Designing an antibody Fv against a bacterial pathogenicity locus protein

A proline sits where a short loop runs into a helix, offering a nonpolar ring at the edge of a site rich in lysine and glutamate. It belongs to the target, a bacterial protein annotated as Pathogenicity locus.

Target sequence: MPFSKEEKEALIELKGVGPTVIKRFEEIGIHSLEELKQYNAEDIAETVASMLNTTCWKNSPQAKSAINAAISLAKK

Starting Fv: VH: QVQLVQSGAEVKKPGASVKVSCKASGYTFTDYDIHWVRQAPGQGLEWMGRIEPDDGDTKYAPRLQDRVTMTRDTSTSTVYMELSSLRSEDTAVYYCARSRNYLLGYWGQGTTVTVSS VL: DVVMTQSPLSLPVTLGQPASISCKSSQSLYDDDGYYGLNWFQQRPGQSPRRLIYWADDQSSGVPDRFSGSGSGTDFTLKISRVEAEDVGVYYCMQSIQFPLTFGQGTRLEIK

Co-folded model of the target and the binder:
Amino acid sequence: MPFSKEEKEALIELKGVGPTVIKRFEEIGIHSLEELKQYNAEDIAETVASMLNTTCWKNSPQAKSAINAAISLAKK
Amino acid sequence: QVQLVQSGAEVKKPGASVKVSCKASGYTFTDYDIHWVRQAPGQGLEWMGRIEPDDGDTKYAPRLQDRVTMTRDTSTSTVYMELSSLRSEDTAVYYCARSRNYLLGYWGQGTTVTVSS
Amino acid sequence: DVVMTQSPLSLPVTLGQPASISCKSSQSLYDDDGYYGLNWFQQRPGQSPRRLIYWADDQSSGVPDRFSGSGSGTDFTLKISRVEAEDVGVYYCMQSIQFPLTFGQGTRLEIK
Repeated sequence: MPFSKEEKEALIELKGVGPTVIKRFEEIGIHSLEELKQYNAEDIAETVASMLNTTCWKNSPQAKSAINAAISLAKK
Repeated sequence: QVQLVQSGAEVKKPGASVKVSCKASGYTFTDYDIHWVRQAPGQGLEWMGRIEPDDGDTKYAPRLQDRVTMTRDTSTSTVYMELSSLRSEDTAVYYCARSRNYLLGYWGQGTTVTVSS
Repeated sequence: DVVMTQSPLSLPVTLGQPASISCKSSQSLYDDDGYYGLNWFQQRPGQSPRRLIYWADDQSSGVPDRFSGSGSGTDFTLKISRVEAEDVGVYYCMQSIQFPLTFGQGTRLEIK
């Protein structure tokens, strides 16, 4: 259940949102903008960090900025 | 809907300059770059450069950088491409295209520029 | 500059048959974020270019499923599984890894 073609095209136009960010969303169970808009960036970053056994995403300003941009897109 | 509407056809003499406009609508103008691509008659596509409308930063193709200038007017959501010292080989259709990640997903209708003596 | 070389330059195809277009780059198009910066465009007669494929194999929205992209490194392919009349036009590959952005010379697809 990946993001639709239309959703993926919108996401990839955001600064810092590439295949890796989209992959992380899908790995933690987020497969649509409708699902994505229900989260905040801190929750996503913590969930990815827990899944990967790392703090890199939790502490990355670049990752959080990209996640926030994606959530903002989803809420429009 | 995202739209890029370009100015009308131009006929110029060698040595003149041309300024083509590209008016954007249907999105937040300053969030995406505008690229310019041209196509000489019967030939392929040549990337000319791009402008970031939020701060006006530009990047030009090296072959054209001494003759091309790109500007924008954020109050009218319009980008301009000016090409100076025109030659007959500058005869082409000039396209603007929107993209933030260089994937050129949205294109204007094209502007025909004819350079003839 | 990254040189993009397409083959064939002219491609006559019978309706309903497959078509395949090759694009080769003078250097790898791999990006550190895990994609290839190779994109395919279609230009129908008298129209602006339209993006079909981005990142080598991702289909743009509104593009029919019969169009697919593949490849890696320096060698890429656009396939049309069953050519239809509206597919007539010129097809371009473009690399988006480094400035200046560069296009292949184009492949003209015609119905024979």

Every structure and effect on binding described here comes from computation, not experiment. Numbering is sequential along each chain, and binder residues carry the label VH or VL.

At the start, VL CDR-L1 meets that proline, target P19, and its neighbor T20. VL CDR-L2 and nearby framework residues run along the target helix bearing K5, K8, E9 and I12, while VH approaches target I12 and E13. Each variant is built on the current lead, the best design so far, and compared with it.

1. The thing to know about VH R100Y with VL Y35M and S60Y is that the set weakens the predicted interaction. In the current lead, VH R100 packs against and hydrogen-bonds to target E13, VL Y35 rests on target P19, and VL S60 hydrogen-bonds to target E9. The variant cannot be placed reliably, so its contacts are unknown. Removing a positive charge beside target E13 is one possible cost. The starting design stays.

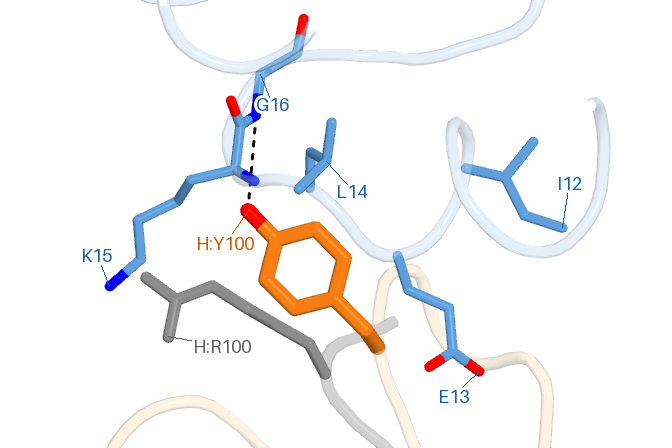
VH R100Y near target E13 and K15, with the old side chain gray, the new one orange and target residues blue. Throughout, dashed lines are the polar contacts of just the one model drawn; the text counts only contacts that most of the models share.

2. The variant with VH N101L and VL S61K probably binds about as strongly, by prediction. VH L101 only grazes the target, giving up the asparagine's hydrogen bond to the target I12 backbone. VL K61 keeps its backbone hydrogen bond to target E9 but loses the side-chain one. Among other shifts, VH R98 gains a salt bridge to target E13, so gains may offset losses. Neither substitution is kept.

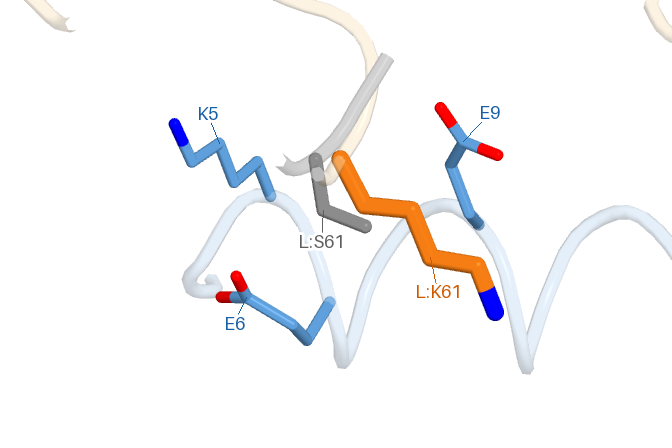
VL S61K beside target K5, E6 and E9.

3. According to the structural model, VH Y32F and N101R with VL Y35V increase binding to the target. VH F32 still lies against target E13, and VL V35 against target P19, suggesting that neither contact needs a tyrosine hydroxyl. The hydrogen bond from VH 101 moves from the backbone of target I12 to that of V17. VH R98 also forms a salt bridge with target E13, though this appeared in variant 2 without a net gain. No substitution can be credited alone, and all three enter the current lead.

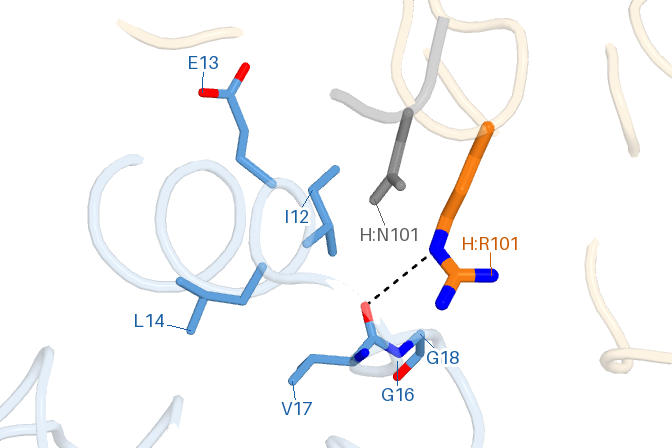
VH N101R near target I12, V17 and G18.

4. The thing to know about VH R98H with VL Y54E and S60Q is that they greatly weaken the modelled interaction. Beforehand, VH R98 pairs with target E13, VL Y54 covers target I12, and VL S60 makes only glancing contact. No dependable complex emerges afterward. Histidine is shorter than arginine and mostly neutral, and glutamate is a poor partner for isoleucine, so either change could hurt. All three are dropped.

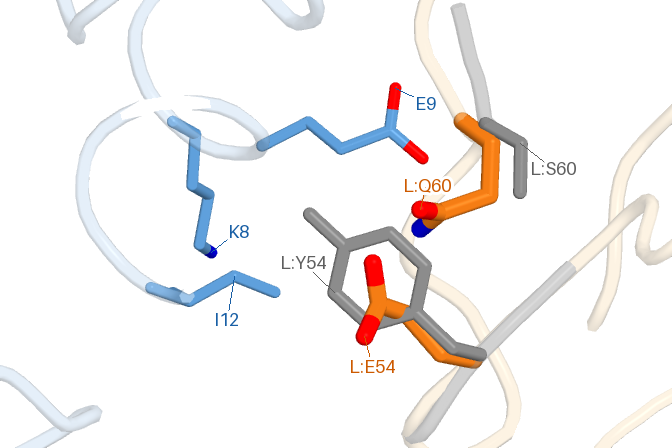
VL Y54E and S60Q, overlaid on the earlier pose, with target K8, E9 and I12.

5. The VH R100G and Y106R variant is expected to bind far less strongly. VH R100 hydrogen-bonds to the target E13 backbone and lies against target E13 and K15, whereas VH Y106 hardly reaches the target. The new arrangement is uncertain, but glycine has no side chain to replace those contacts and may also loosen the loop. The current lead stands.

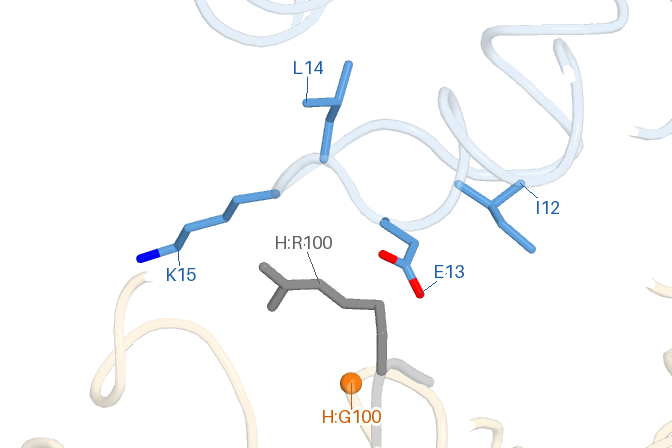
VH R100G, overlaid on the earlier pose, with target E13 and K15.

6. According to the structural model, VH D55N with VL D33E increases binding. VH 55 has no persistent target contact in either form, and VL 33 rests against target P19 both before and after. Glutamate carries the same charge with one more methylene of reach, but the contacts do not explain the gain. Both substitutions are carried forward.

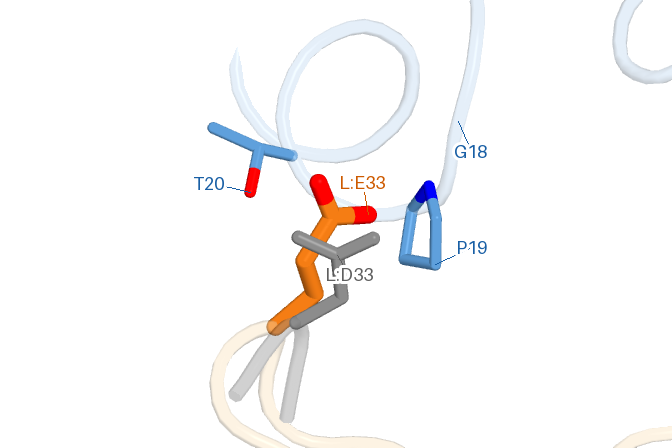
VL D33E beside target G18, P19 and T20.

7. The thing to know about VL E33G with VL S61G is that the pair sharply weakens the predicted interaction. Where the glutamate packed against target P19, VL G33 merely brushes target P19 and T20. VL G61 retains the backbone hydrogen bond to target E9. Lost packing on the proline is a plausible cause, as is the flexibility of two new glycines. Neither is kept.

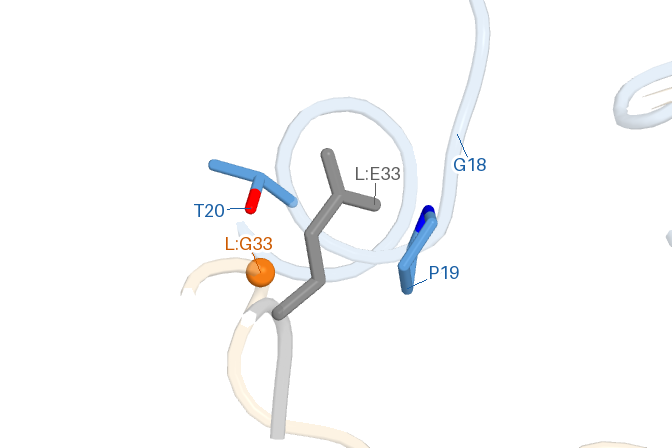
VL E33G beside target G18, P19 and T20.

8. The variant with VH R101T and VL E33A is predicted to bind much less strongly. In the current lead, VH R101 now leans on target G18, and VL E33 on target P19. The model cannot settle on a placement for the variant. Both replacements are shorter and may fall short of this corner of the target, though their effects cannot be separated. The current lead is unchanged.

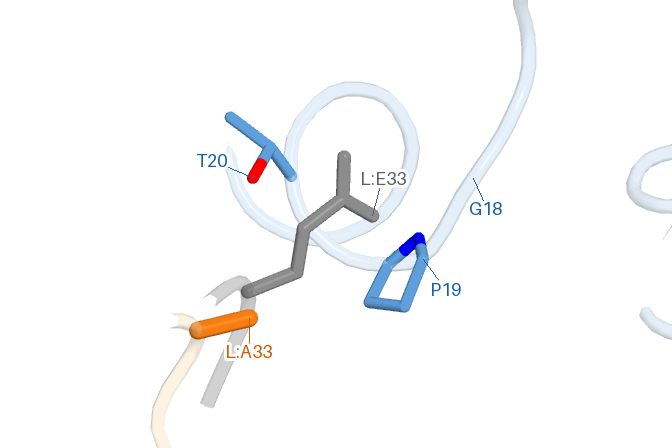
VL E33A, overlaid on the earlier pose, with target G18, P19 and T20.

9. In the structural model, VH R100K with VL E33I greatly decreases binding. The original residues engage target E13 and K15, and target P19, respectively; the new contacts are unresolved. Lysine preserves charge but lacks arginine's flat group of hydrogen-bond donors, while isoleucine offers bulk without a carboxylate. Either difference might matter, and both substitutions are discarded.

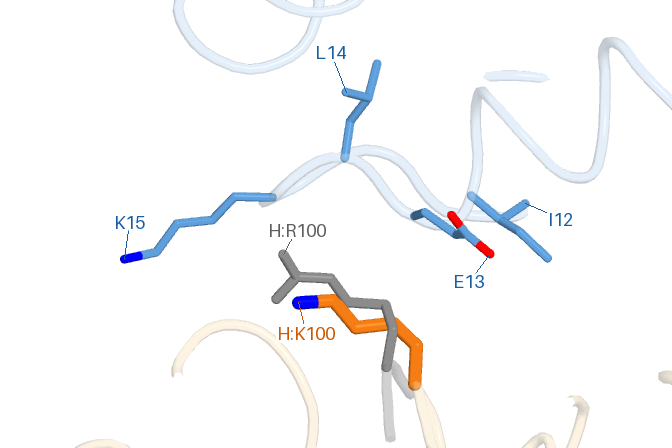
VH R100K near target I12, E13, L14 and K15.

10. The thing to know about VL Q59W, S60E and S61H is that together they severely weaken the computed interaction. VL Q59 had hydrogen-bonded to target K5, and the VL S61 backbone to target E9, with VL S60 skimming both. No trustworthy pose results. Three larger side chains may crowd the helix, and the added acid may repel target E9. None is retained.

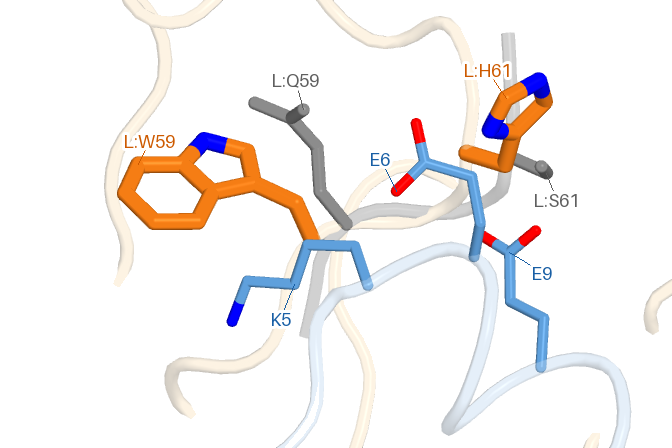
VL S61H and Q59W beside target K5, E6 and E9.

11. The variant with VH Y102N and VL Y30L is expected to bind more strongly. Neither position touches the target consistently, before or after. Elsewhere, VL E33 gains hydrogen bonds to the backbone and side chain of target T20, while VH R101 leaves target G18. A carboxylate suits the exposed backbone NH groups at the start of a helix, so the benefit may come indirectly from how the loops settle. This becomes the current lead.

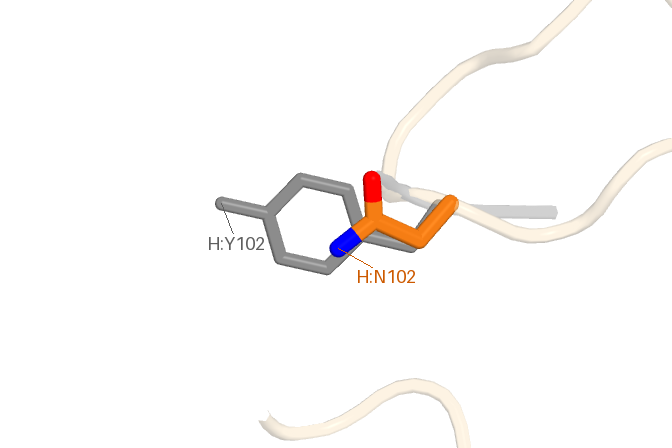
VH Y102N, with no target residue close enough to draw.

12. According to the structural model, VH F32K with VL W55Y and S60E decreases binding by a wide margin. VH K32 still packs against target E13 but forms no salt bridge. VL Y55 keeps target I12 and P19, yet loses the larger tryptophan's contact with target K8, and VL D58 stops packing there too. VL E60 replaces a light touch with a negative charge pressed against target E9. Repulsion and lost packing probably outweigh a regained hydrogen bond from VH R101 to target V17. The set is dropped.

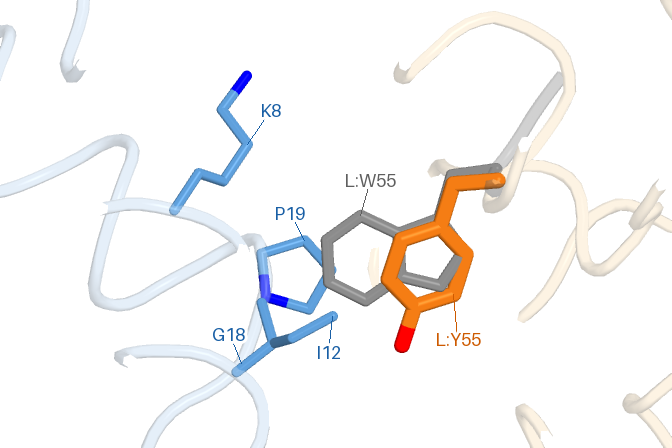
VL W55Y among target K8, I12, G18 and P19.

13. The thing to know about VL G37D with VL D57S is that the pair strengthens the predicted interaction. Neither the old nor the new residues make lasting contact with the target, so the contacts offer no explanation. An effect on loop shape or charge distribution is conceivable. Both join the current lead.

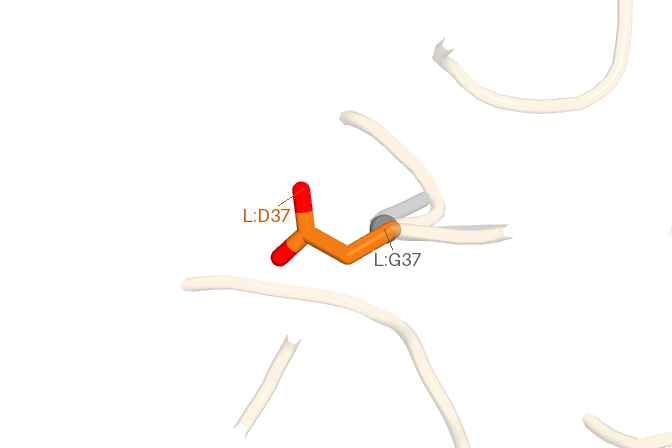
VL G37D, with no target residue near enough to show.

14. The VL Y54G and S60N variant is predicted to bind far less strongly. VL Y54 had rested on target I12, while VL S60 scarcely met target K5 and E9. The variant's pose is unreliable, but removing the ring plausibly uncovers the hydrophobic isoleucine. Variant 4 fits that reading, although it too altered VL S60. The current lead stays.

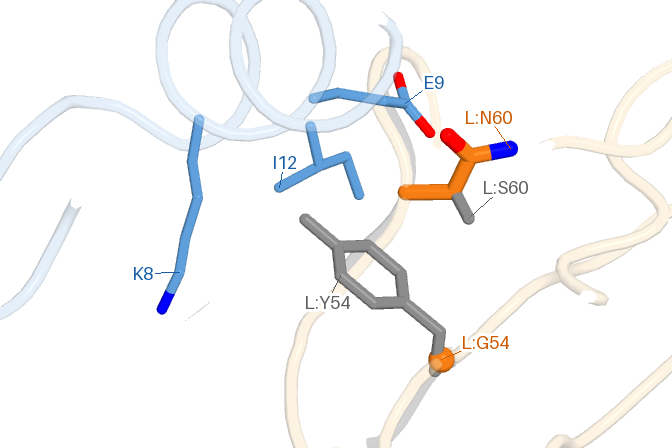
VL Y54G and S60N, overlaid on the earlier pose, with target K8, E9 and I12.

15. According to the structural model, VL E33I with VL S61N greatly decreases binding. In the current lead, VL E33 packs against target P19 and hydrogen-bonds to target T20, and VL S61 holds target E9 through backbone and hydroxyl. The new contacts cannot be assigned. Isoleucine cannot make the carboxylate's hydrogen bonds, a likely cost, and asparagine may not match serine's geometry. Neither is kept.

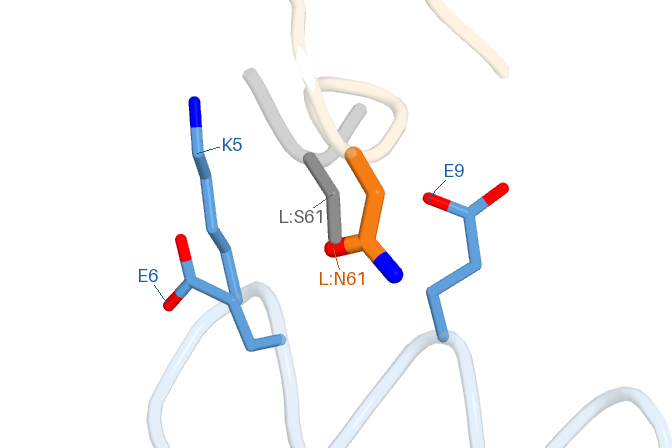
VL S61N beside target K5, E6 and E9.

The best design is variant 13, predicted to bind far more strongly than the start. It carries VH Y32F, D55N, N101R and Y102N, with VL Y30L, D33E, Y35V, G37D and D57S.

Final Fv: VH: QVQLVQSGAEVKKPGASVKVSCKASGYTFTDFDIHWVRQAPGQGLEWMGRIEPDNGDTKYAPRLQDRVTMTRDTSTSTVYMELSSLRSEDTAVYYCARSRRNLLGYWGQGTTVTVSS VL: DVVMTQSPLSLPVTLGQPASISCKSSQSLLDDEGVYDLNWFQQRPGQSPRRLIYWASDQSSGVPDRFSGSGSGTDFTLKISRVEAEDVGVYYCMQSIQFPLTFGQGTRLEIK

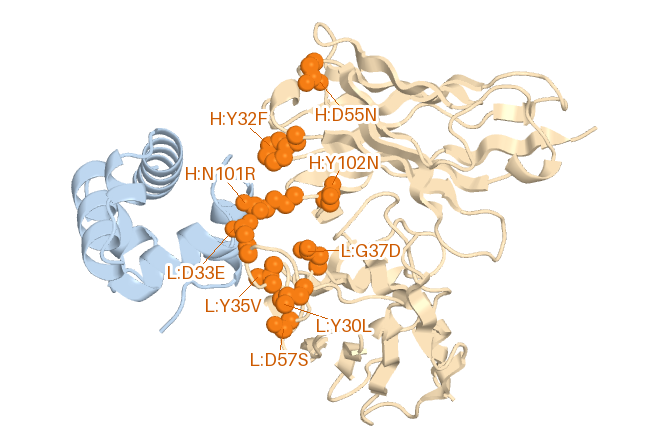
The final complex, with the target pale blue, the binder pale orange and side chains that differ from the start as orange spheres.

What does this target want? Along its first helix, the predictions favor complementary charges: VH R98 for target E13, VL R51 for target E9, VL D58 for target K8 and VL D65 for target K5. They also favor arginine at VH 100 to reach the target E13 backbone, and hydrogen bonds from VL Q59 and S61 to target K5 and E9. Aromatic rings supply packing, with VH F32 on target E13, VL Y54 on target I12, and VL W55 spanning target K8, I12 and P19. At the proline, a compact valine suffices at VL 35, while glutamate at VL 33 combines packing with hydrogen bonds to target T20.

The predictions disfavor glycine or nonpolar residues at VL 33, losing the ring at VL 54, replacing VH R98 or R100, and larger residues at VL 60, notably an acid beside target E9. Because substitutions always came in groups, these preferences are inferences. Positions outside the contact surface also deserve attention, since changing them twice improved predicted binding with no contacting residue replaced.